# Reading a Mixed Surface: A Nanobody Against an MGS-like Domain

The target is the MGS-like domain of the carbamoyl phosphate synthase large chain from *Macrococcus caseolyticus*; the sequence used may be only one domain of the protein. The enzyme makes carbamoyl phosphate, a precursor of arginine and pyrimidines.

Target sequence: LQVKDHGTVLITVADKDKAEALGLAKRFHEVGYRIMATSGTAKLLKENDIPVVEVSKIGNEFNLLDVIRDGHVQIVINTMTKGKQIERDGFQIRRDSVDNGVPCLTSLDTARALLEVIESMTFNMNQM

The binder is a nanobody, a single antibody domain that reaches its target mainly through three loops, CDR1, CDR2 and CDR3.

Starting binder sequence: EVQLVESGGGLVQAGGSLRLSCVASGIIDIGYAMAWYRQPPGNERDWVATIIRNIKLYADSVKGRFTVSRDNAKNTLYLQMNSLEPEDTATYYCWDELNEIWGQGTLVTVSS

Computed backbone of the complex, before any changes:
């Protein structure tokens, strides 16, 4: 996977993960990524002055699956919450991400590790 | 239905090497992340390494010593473990992110 300039990361995470996800979102923004998020995550980011575009959850028109399918998202971070509907939604997010060539990370540890690689590459590019 | 079977664990001296395998039954899309986790005795499972397509990601404690790889034709995930330390002693688990399925685990014991 090549690191893409000026891409978009879609963040939809469980409530327990939102504090750590905030830190990751800030770092993604600092290296040049646009941030999209579902309502709860988007609210937290807005409260912390991180620019974010809110996307609707599955089940509403023009939801996060539509954004993935349209090819505008380069990275999906989706941590799982318990519950039958949320479990099915998580599977659909992962399936659509794979079908559209978008990496979908379900662990914040993995997301942090990927971000560290991206930060290293962005720093080298910015040394021009 | 996907099932994961790990193998390759065993007893090894510190400084030694082991290669773990995780064979998936059924169809696995290579675009999904697959990962290795480990559970030291009496502790929680810790993330070790993830492969997503051609990107390989590692926990800090194993960088430079472990290498994850995948043979898509054989539906097999590998973990090459070099320069093993007693702290690497754990049951190692394979994880399929899409299906949320764990393997049964393979024990690695690193002696002093």
């Amino acid at each position: 996977l090549q690191v893409k300039d000026h891409g978009t990361v879609l963040i939809t995470v469980a409530d327990k993960d939102k504090a750590e996800a905030l830190g990751l979102a800030k770092r993604f923004h600092e290296v040049g990524y646009r941030i999209m998020a579902t309502s709860g995550t988007a609210k937290l980011l807005k409260e912390n002055d991180i620019p974010v575009v809110e996307v609707s959850k599955i089940g509403n028109e023009f939801n996060l699956l539509d954004v993935i399918r349209d090819g505008h998202v380069q990275i999906v971070i989706n941590t799982m919450t318990k519950g039958k509907q949320i479990e099915r939604d998580g599977f659909q997010i992962r399936r659509d991400s794979v079908d559209n060539g978008v990496p979908c990370l379900t662990s914040l540890d993995t997301a942090r590790a990927l971000l560290e690689v991206i930060e290293s590459m962005t720093f080298n590019m910015n040394q021009m | 239905e996907v099932q994961l079977v790990e193998s390759g664990g065993g007893l090894v001296q510190a400084g030694g090497s082991l290669r773990l395998s995780c064979v998936a039954s059924g169809i696995i899309d290579i675009g999904y992340a697959m990962a290795w986790y480990r559970q030291p005795p009496g502790n929680e499972r810790d993330w070790v390494a993830t492969i997503i397509r051609n990107i390989k990601l590692y926990a800090d404690s194993v960088k430079g010593r472990f290498t994850v790889s995948r043979d898509n034709a054989k539906n097999t995930l590998y973990l090459q473990m070099n320069s093993l330390e007693p702290e690497d002693t754990a049951t190692y688990y394979c994880w399929d992110e899409l299906n949320e399925i764990w393997g049964q685990g393979t024990l690695v014991t690193v002696s002093s």

Residues are numbered sequentially along each chain.

The site poses a mixed chemical problem. One helical stretch of the target presents F91, R94, R95 and V98, so greasy and positively charged side chains sit together. Another presents D109, T110, A113, L114, E116 and V117, which mixes nonpolar, polar and acidic groups. Loops add L1, V3, T81, G101 and the run from P103 to S107. A binder has to bury nonpolar surface here without stranding charges or leaving polar groups unpaired.

Structures and outcomes alike are computed, so the binding effects described here are model predictions, and experiments might show something different. The starting design had no reliably predicted placement on the target, so its contacts could not be listed. Each variant below was compared with the working design, the best one found up to that point.

## 1. D29W + L98D

D29 lies in CDR1 and L98 in CDR3. The first replacement exchanged a small acid for a large aromatic side chain; the second put an acid where a nonpolar side chain had been. What either original residue touched was unknown.

In simulations of the complex with the target, the D29W + L98D variant was predicted to bind less favorably than the working design, which stayed as it was. The new contacts could not be placed reliably either. A plausible reason is that L98D gave up nonpolar surface for a charge that is costly to bury, but the two effects were not separated.

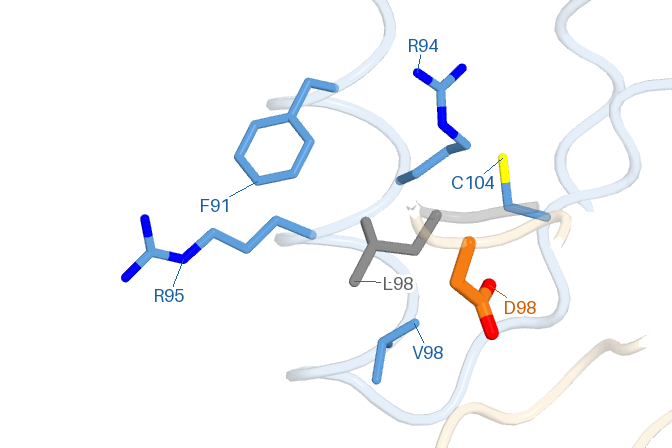
Close-up of L98D, with the old side chain in gray, the new one in orange and target residues F91, R94, R95, V98 and C104 in blue. In every panel, a dashed line is a polar contact in that particular model; the text counts only contacts that most of the models share.

## 2. Y32K + L98K

Y32 is in CDR1 and L98 again in CDR3. Both replacements introduced lysine, one in place of an aromatic residue and one in place of an aliphatic residue. The earlier contacts of both positions remained unresolved.

As a variant of the working design, Y32K + L98K was predicted to be a weaker binder of the target, and neither replacement was kept. No dependable contacts emerged for the lysines. Two added positive charges may suit a surface containing R94 and R95 poorly, since like charges repel.

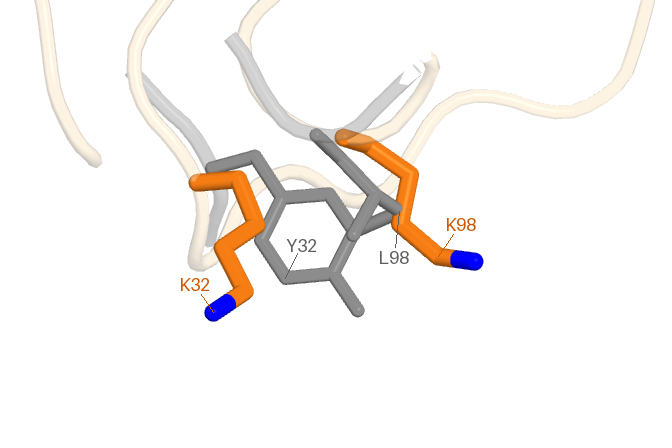
Close-up of Y32K and L98K, with the old binder laid onto the new pose and no target residue close enough to be drawn.

## 3. E97T + N99M

Both positions are in CDR3. E97T replaced an acid with a small, neutral, polar residue, while N99M replaced a polar amide with a flexible nonpolar chain. Neither E97 nor N99 had a contact that could be assigned with confidence.

If E97T + N99M is applied to the binder, binding is predicted to go down. The working design was therefore unchanged. The contacts of T97 and M99 were also uncertain. Loss of the negative charge at 97 is one possible cause, given the arginines in the site, but N99M could have contributed.

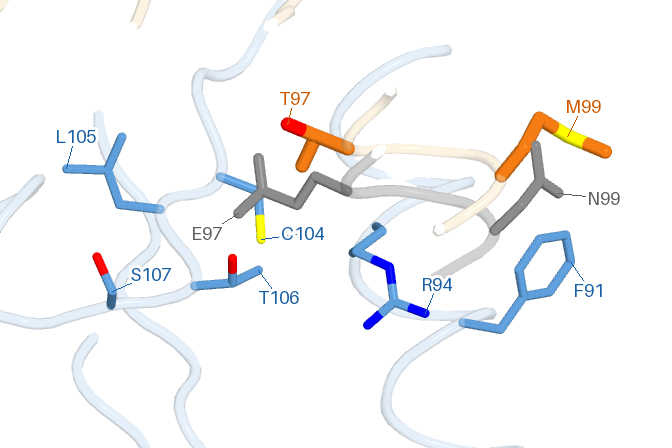
Close-up of E97T and N99M, with target residues F91, R94, C104, L105, T106 and S107.

## 4. L98Y

This variant carried one replacement, in CDR3: leucine gave way to tyrosine, a larger aromatic residue with a polar hydroxyl. The partners of L98 in the working design were still unknown.

In simulations of the complex with the target, the L98Y variant was predicted to bind less favorably than the working design, and L98 was retained. Y98 had no trustworthy placement. Here the effect belongs to a single replacement, and the added hydroxyl may have been hard to satisfy in a largely nonpolar contact.

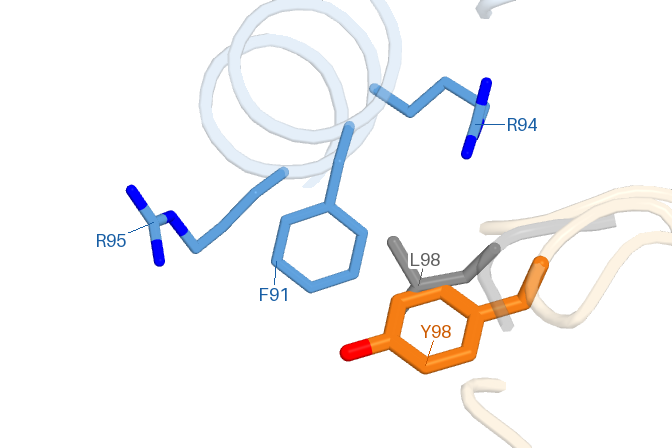
Close-up of L98Y, with target residues F91, R94 and R95.

## 5. I55V + E97K

I55 is in CDR2 and E97 in CDR3. I55V trimmed a nonpolar side chain slightly, whereas E97K reversed a charge. The old contacts at both sites were undetermined.

As a variant of the working design, I55V + E97K was predicted to be a weaker binder of the target, so neither replacement went forward. The model gave no firm contacts for V55 or K97. The charge reversal is the more drastic change, and a lysine would be expected to repel nearby arginines, though the pair was not tested apart.

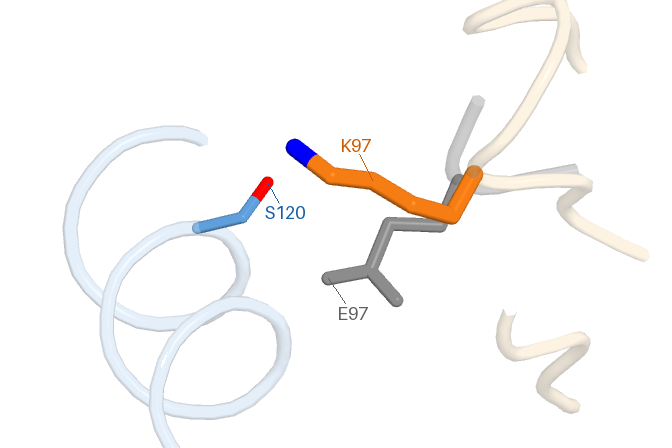
Close-up of E97K, with the old binder laid onto the new pose and target residue S120 drawn.

## 6. Y32A + L98F + E100L

Three replacements came together. In CDR1, Y32A removed an aromatic side chain. In CDR3, L98F exchanged an aliphatic residue for an aromatic one without a hydroxyl, and E100L exchanged an acid for a nonpolar residue. None of the three original residues had resolved contacts.

If Y32A + L98F + E100L is applied to the binder, binding is predicted to go up by a large margin. All three replacements entered the working design. A contact map could now be read: F98 packed against target residues F91, R94, R95 and V98, and its backbone hydrogen-bonded to R94. L100 lay against R94 and T106, while A32 only grazed V98. An aromatic ring plausibly suits a patch made of another ring, a valine and two arginines, but the gain belongs to the trio and cannot be divided.

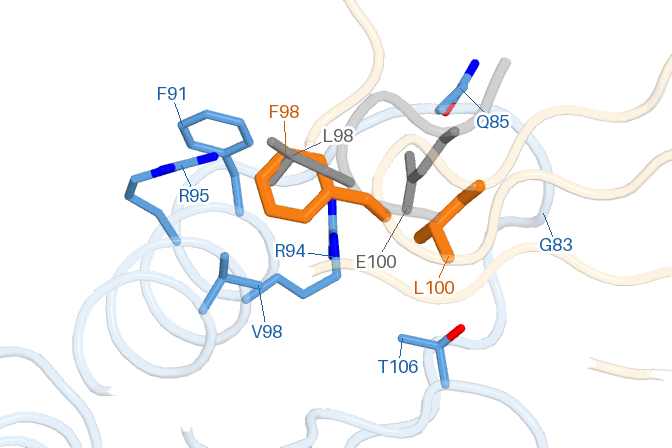
Close-up of L98F and E100L, with target residues including F91, R94, R95, V98 and T106.

## 7. I52L + E97D

I52, in CDR2, packed on target residue L1. E97, in CDR3, hydrogen-bonded to T106 through both its backbone and its side chain, and its side chain also reached T110. I52L changed the branching of a nonpolar side chain; E97D shortened an acid while keeping its charge.

In simulations of the complex with the target, the I52L + E97D variant was predicted to bind more favorably than the working design, and both replacements were carried forward. L52 now packed on P103. D97 kept side-chain hydrogen bonds to T106, including one to its backbone, and packed against it, but lost the bond to T110 and its own backbone bond. The binder's I55 also lost its packing on L1. This tally does not explain the improvement, and the two replacements were not isolated.

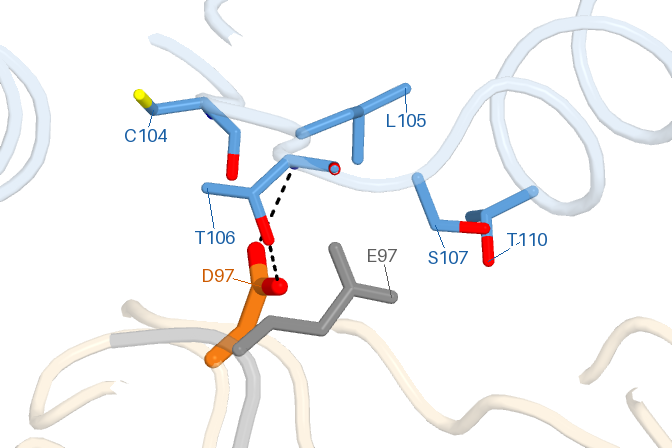
Close-up of E97D, with target residues C104, L105, T106, S107 and T110.

## 8. G31F + I55E

G31, in CDR1, made only marginal contact with target residue V98. I55, in CDR2, did the same with L114. G31F added a large aromatic side chain, and I55E replaced a nonpolar residue with an acid.

As a variant of the working design, G31F + I55E was predicted to be a weaker binder of the target, so G31 and I55 stayed. F31 did pack on V98, and E55 came to rest against V3. Placing a charged residue against a valine is a likely weakness, although the contribution of F31 remains unknown.

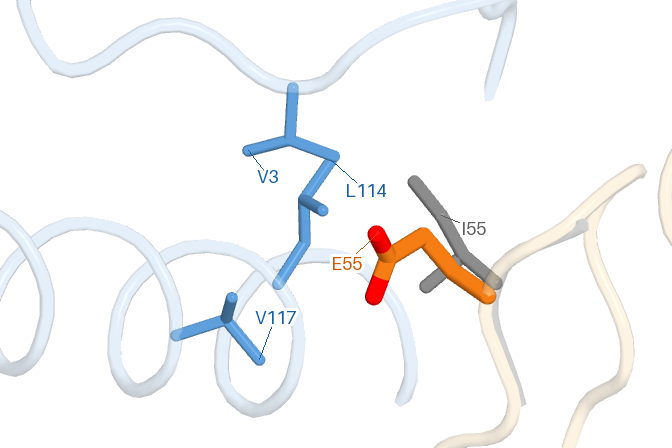
Close-up of I55E, with target residues V3, L114 and V117.

## 9. L57V + D97H

L57, in CDR2, packed on A113 and L114 of the target. D97, in CDR3, held T106 through side-chain hydrogen bonds and packing. L57V shortened a nonpolar side chain, and D97H replaced an acid with a larger aromatic residue that is usually neutral or positively charged.

If L57V + D97H is applied to the binder, binding is predicted to go down. Neither replacement was adopted. H97 kept its hydrogen bonds to T106, added one from its backbone, and spread its packing to L105 and T110. V57, by contrast, kept A113 but lost L114, as might be expected of a smaller side chain. That loss may have mattered, but more contacts at 97 clearly did not guarantee a better prediction.

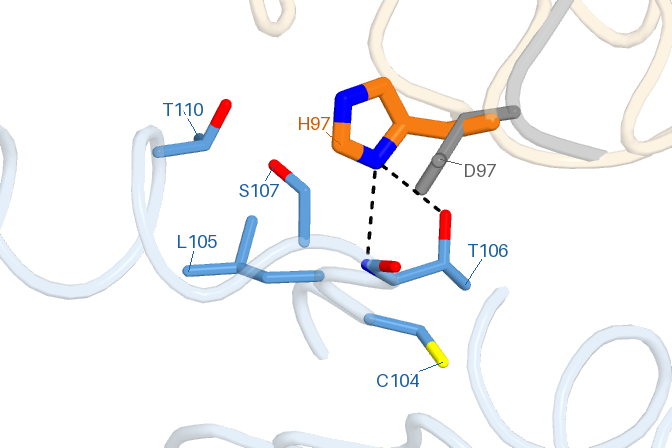
Close-up of D97H, with target residues C104, L105, T106, S107 and T110.

## 10. L57I + F98L

L57 packed on target residues A113 and L114. F98 packed on F91, R94, R95 and V98, with a backbone hydrogen bond to R94. L57I exchanged one aliphatic side chain for another of the same size, and F98L removed an aromatic ring.

In simulations of the complex with the target, the L57I + F98L variant was predicted to bind far less favorably than the working design, which kept L57 and F98. I57 retained both old partners. L98 kept the backbone bond and most of the packing but lost V98. Elsewhere, W47 of the binder gained packing and a hydrogen bond to T110, while D29 came near the like-charged D99 of the target. Loss of the ring is the most plausible cause, though L57I was changed at the same time.

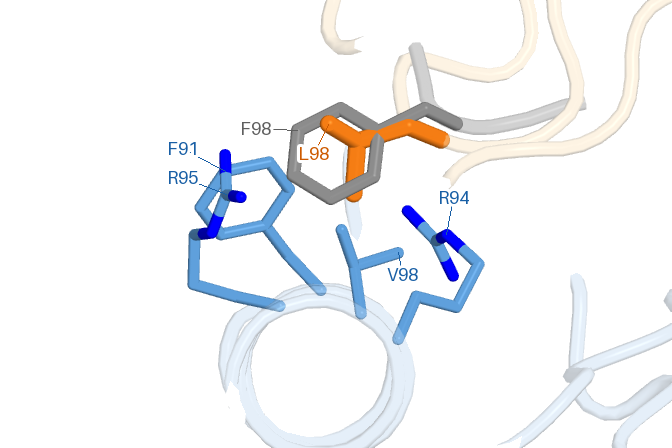
Close-up of F98L, with target residues F91, R94, R95 and V98.

## 11. F98H + L100K

Both residues are in CDR3. F98 covered the F91, R94, R95 and V98 patch, and L100 packed on R94 and T106. F98H kept an aromatic ring but made it polar; L100K replaced a nonpolar residue with a positively charged one.

As a variant of the working design, F98H + L100K was predicted to be a far weaker binder of the target, and it was set aside. The model no longer placed the binder reliably, so no new contacts could be assigned. A lysine beside R94 would be expected to suffer charge repulsion, but the polar ring at 98 may have been just as harmful.

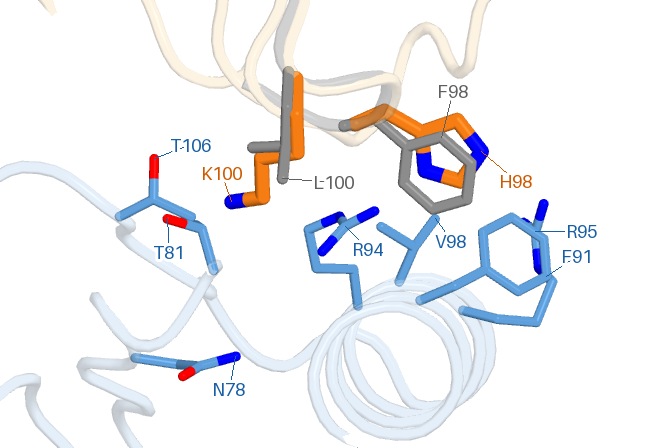
Close-up of F98H and L100K, with the variant laid onto the earlier design's pose and target residues including F91, R94, R95, V98 and T106.

## 12. F98E + L100N

The same two CDR3 positions changed again, starting from the same contacts: F98 on the arginine-rich patch, L100 on R94 and T106. F98E supplied a negative charge, and L100N a short polar amide.

If F98E + L100N is applied to the binder, binding is predicted to go down sharply. F98 and L100 remained in place. The interface again lost its dependable placement. On charge alone, a glutamate near R94 and R95 might look attractive; the result suggests that it could not make up for the lost nonpolar ring, with the caveat that N100 changed too.

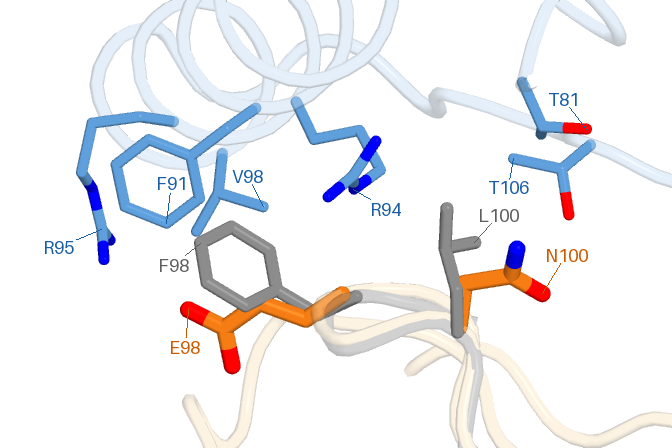
Close-up of F98E and L100N, with the variant laid onto the earlier design's pose and target residues T81, F91, R94, R95, V98 and T106.

## 13. T50R

T50, in CDR2, both packed on and hydrogen-bonded to target residue T110. The single replacement put a long, positively charged side chain in place of this small polar one.

In simulations of the complex with the target, the T50R variant was predicted to bind far less favorably than the working design, so T50 was kept. R50 had no reliable contacts. Because nothing else changed, the loss can be assigned to this position. The likeliest reason is size: arginine is much bulkier than the threonine that fitted against T110.

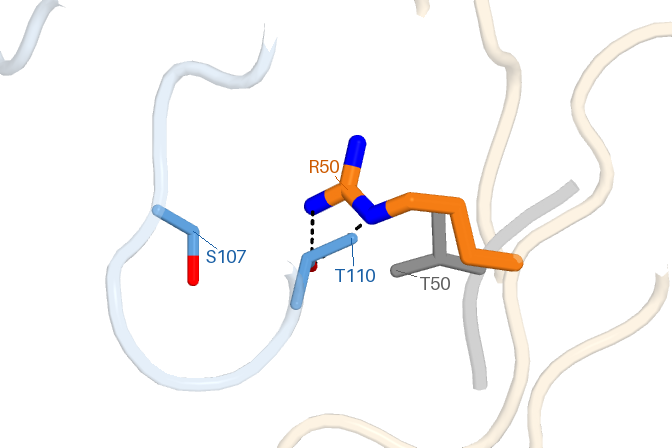
Close-up of T50R, with target residues S107 and T110.

## 14. R53N + L57H

Both positions are in CDR2. R53 made slight contact with target residue G101, while L57 packed on A113 and L114. R53N removed a positive charge and shortened the side chain; L57H put a polar ring in place of an aliphatic group.

As a variant of the working design, R53N + L57H was predicted to be a far weaker binder of the target. Neither replacement was retained. N53 and H57 could not be placed with confidence. The polar histidine is probably a poor match for the nonpolar surface of A113 and L114, but R53N was not tested separately.

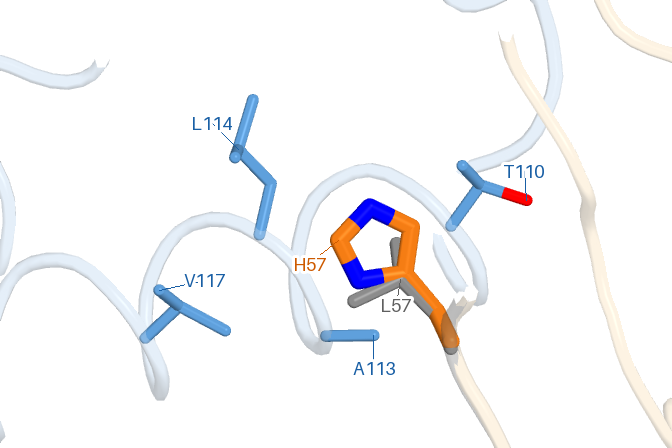
Close-up of L57H, with target residues T110, A113, L114 and V117.

## 15. D29F + A32Y + N54S

D29, in CDR1, formed a salt bridge with target residue R95 and packed on V98. A32, also in CDR1, merely brushed V98, and N54, in CDR2, had no lasting contact. The replacements exchanged an acid for an aromatic residue, restored tyrosine at 32, and made a small polar change at 54.

If D29F + A32Y + N54S is applied to the binder, binding is predicted to go down, and all three replacements were dropped. Y32 gained packing on R94, V98 and C104 and a side-chain hydrogen bond to the backbone of R94. F29, however, had no steady contact, and S54 made none. Loss of the salt bridge to R95 may have outweighed what Y32 gained, although the three changes cannot be separated.

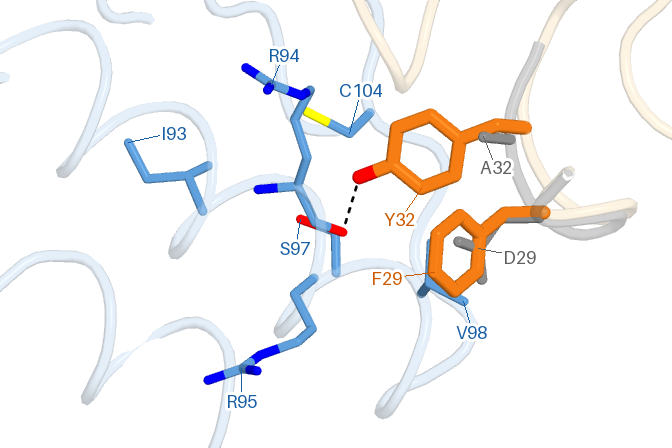
Close-up of D29F and A32Y, with target residues I93, R94, R95, S97, V98 and C104.

## 16. D97Q + F98Y

These neighbors in CDR3 had different roles. D97 hydrogen-bonded to T106 through its side chain, and F98 packed across F91, R94, R95 and V98. D97Q replaced an acid with a longer neutral amide, and F98Y added a hydroxyl to the ring.

In simulations of the complex with the target, the D97Q + F98Y variant was predicted to bind far less favorably than the working design, which kept both D97 and F98. No reliable set of new contacts remained. Loss of the acid and the extra polar group on the ring are both plausible causes, and this variant cannot rank them.

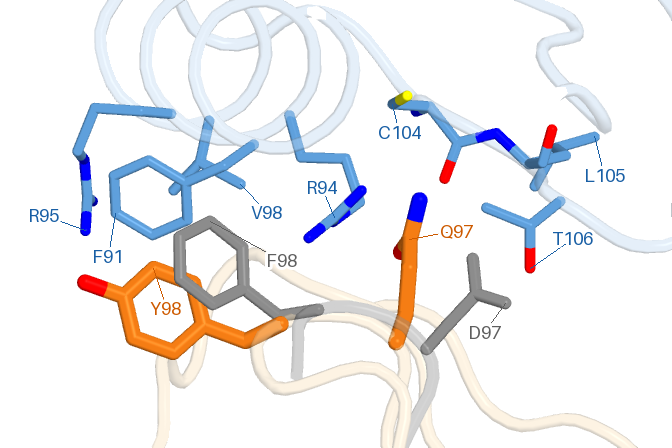
Close-up of D97Q and F98Y, with the variant laid onto the earlier design's pose and target residues including F91, R94, R95, V98 and T106.

## 17. G31L

G31, in CDR1, barely reached target residue V98. The single replacement gave this position a nonpolar side chain.

As a variant of the working design, G31L was predicted to be an about equally effective binder of the target. With no clear gain, G31 stayed. L31 packed on V98, and in CDR2 N54 hydrogen-bonded to the backbone of L1 while I55 packed on the same residue. These additions would suggest an improvement, so the contacts do not explain why the prediction stayed level.

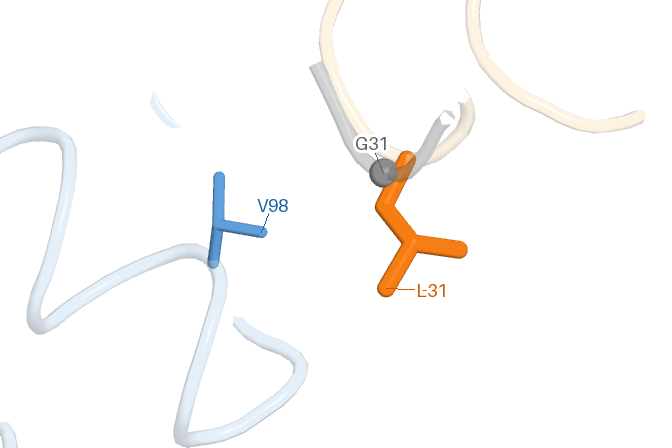
Close-up of G31L, with target residue V98.

## 18. L100Q

L100, in CDR3, packed on target residues R94 and T106. The single replacement exchanged this nonpolar side chain for a neutral one ending in a polar amide.

If L100Q is applied to the binder, binding is predicted to go up, and Q100 joined the working design. Q100 still packed on R94 and now hydrogen-bonded to T106. D97 lost its bond to the backbone of T106 in the process. The gain can be assigned to this one replacement, and a plausible reason is that a neutral polar group suits the polar T106 better than leucine does.

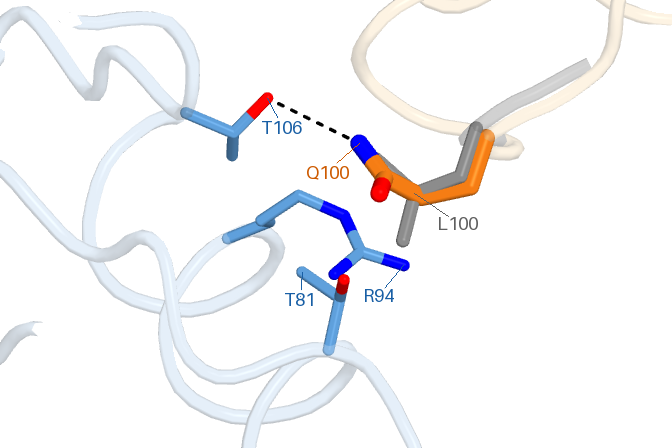
Close-up of L100Q, with target residues T81, R94 and T106.

## 19. L52K + W95S

L52, in CDR2, packed on target residues L1 and P103. W95, at the start of CDR3, made a marginal contact with T106. L52K put a charge at the end of a long chain, and W95S replaced a large aromatic residue with a small polar one.

In simulations of the complex with the target, the L52K + W95S variant was predicted to bind far less favorably than the working design, so both original residues stayed. Neither K52 nor S95 had a dependable contact. A charged lysine would be expected to fit poorly against leucine and proline, but losing the tryptophan may also have done damage.

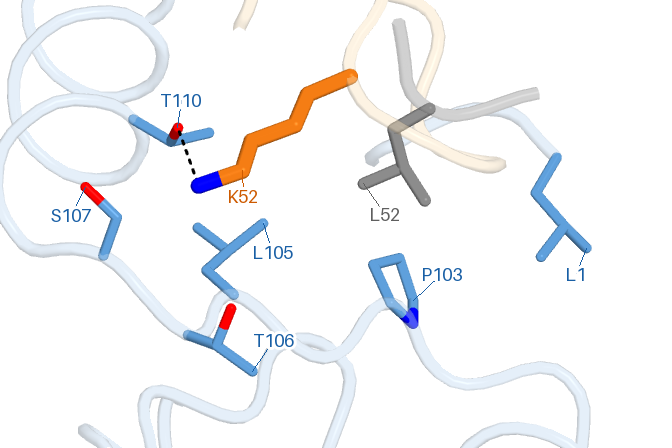
Close-up of L52K, with target residues L1, P103, L105, T106, S107 and T110.

## What this target wants from a binder

The best design overall was the one reached with L100Q. It differs from the start by Y32A, I52L, E97D, L98F and E100Q, and is predicted to bind far more strongly, with a confidently modelled interface.

Final binder sequence: EVQLVESGGGLVQAGGSLRLSCVASGIIDIGAAMAWYRQPPGNERDWVATILRNIKLYADSVKGRFTVSRDNAKNTLYLQMNSLEPEDTATYYCWDDFNQIWGQGTLVTVSS

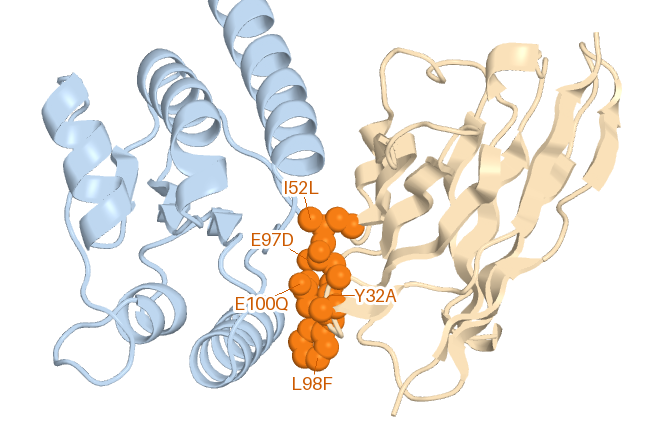
The whole final complex, with the target in pale blue, the binder in pale orange and the side chains that differ from the start as orange spheres.

The predictions favor a nonpolar aromatic side chain at binder position 98, where F98 covers F91, R94, R95 and V98 of the target. Acidic, basic and more polar aromatic residues all fared worse there. Tyrosine did so on its own in the starting design; most other evidence comes from paired changes.

Beside it, an acid at 97 is favored. D97 holds T106, and every variant without an acid there lost ground, though always with a second change. At 100, glutamine was better than leucine in a direct comparison, which supports a neutral polar side chain able to reach T106. Lysine and asparagine failed there only alongside changes to F98, so their own effects remain uncertain.

CDR2 supplies the other half of the interface. T50 should stay small and polar to fit T110, since arginine alone was predicted to be very damaging. L57 is best kept as leucine against A113 and L114, and L52 as a nonpolar contact for L1 and P103, although the alternatives at both were tested only in combination. I55 also packs on L1 in the final model, which argues for keeping it nonpolar.

In CDR1, D29 is worth keeping for its salt bridge to R95; both aromatic replacements there came in weaker variants, again with other changes. Position 31 tolerated leucine without benefit. The framework also contributes, through W47 against D109 and A113, while D60 sits near the like-charged E116, a possible weak point that was never tested.

Overall, the predictions favor matching each patch in kind: an aromatic ring over the arginine-rich patch, small or neutral polar groups at the threonines, and aliphatic side chains over the nonpolar surface. They advise against adding positive charge near R94 and R95, burying charges against nonpolar residues, or judging a variant by its number of contacts alone.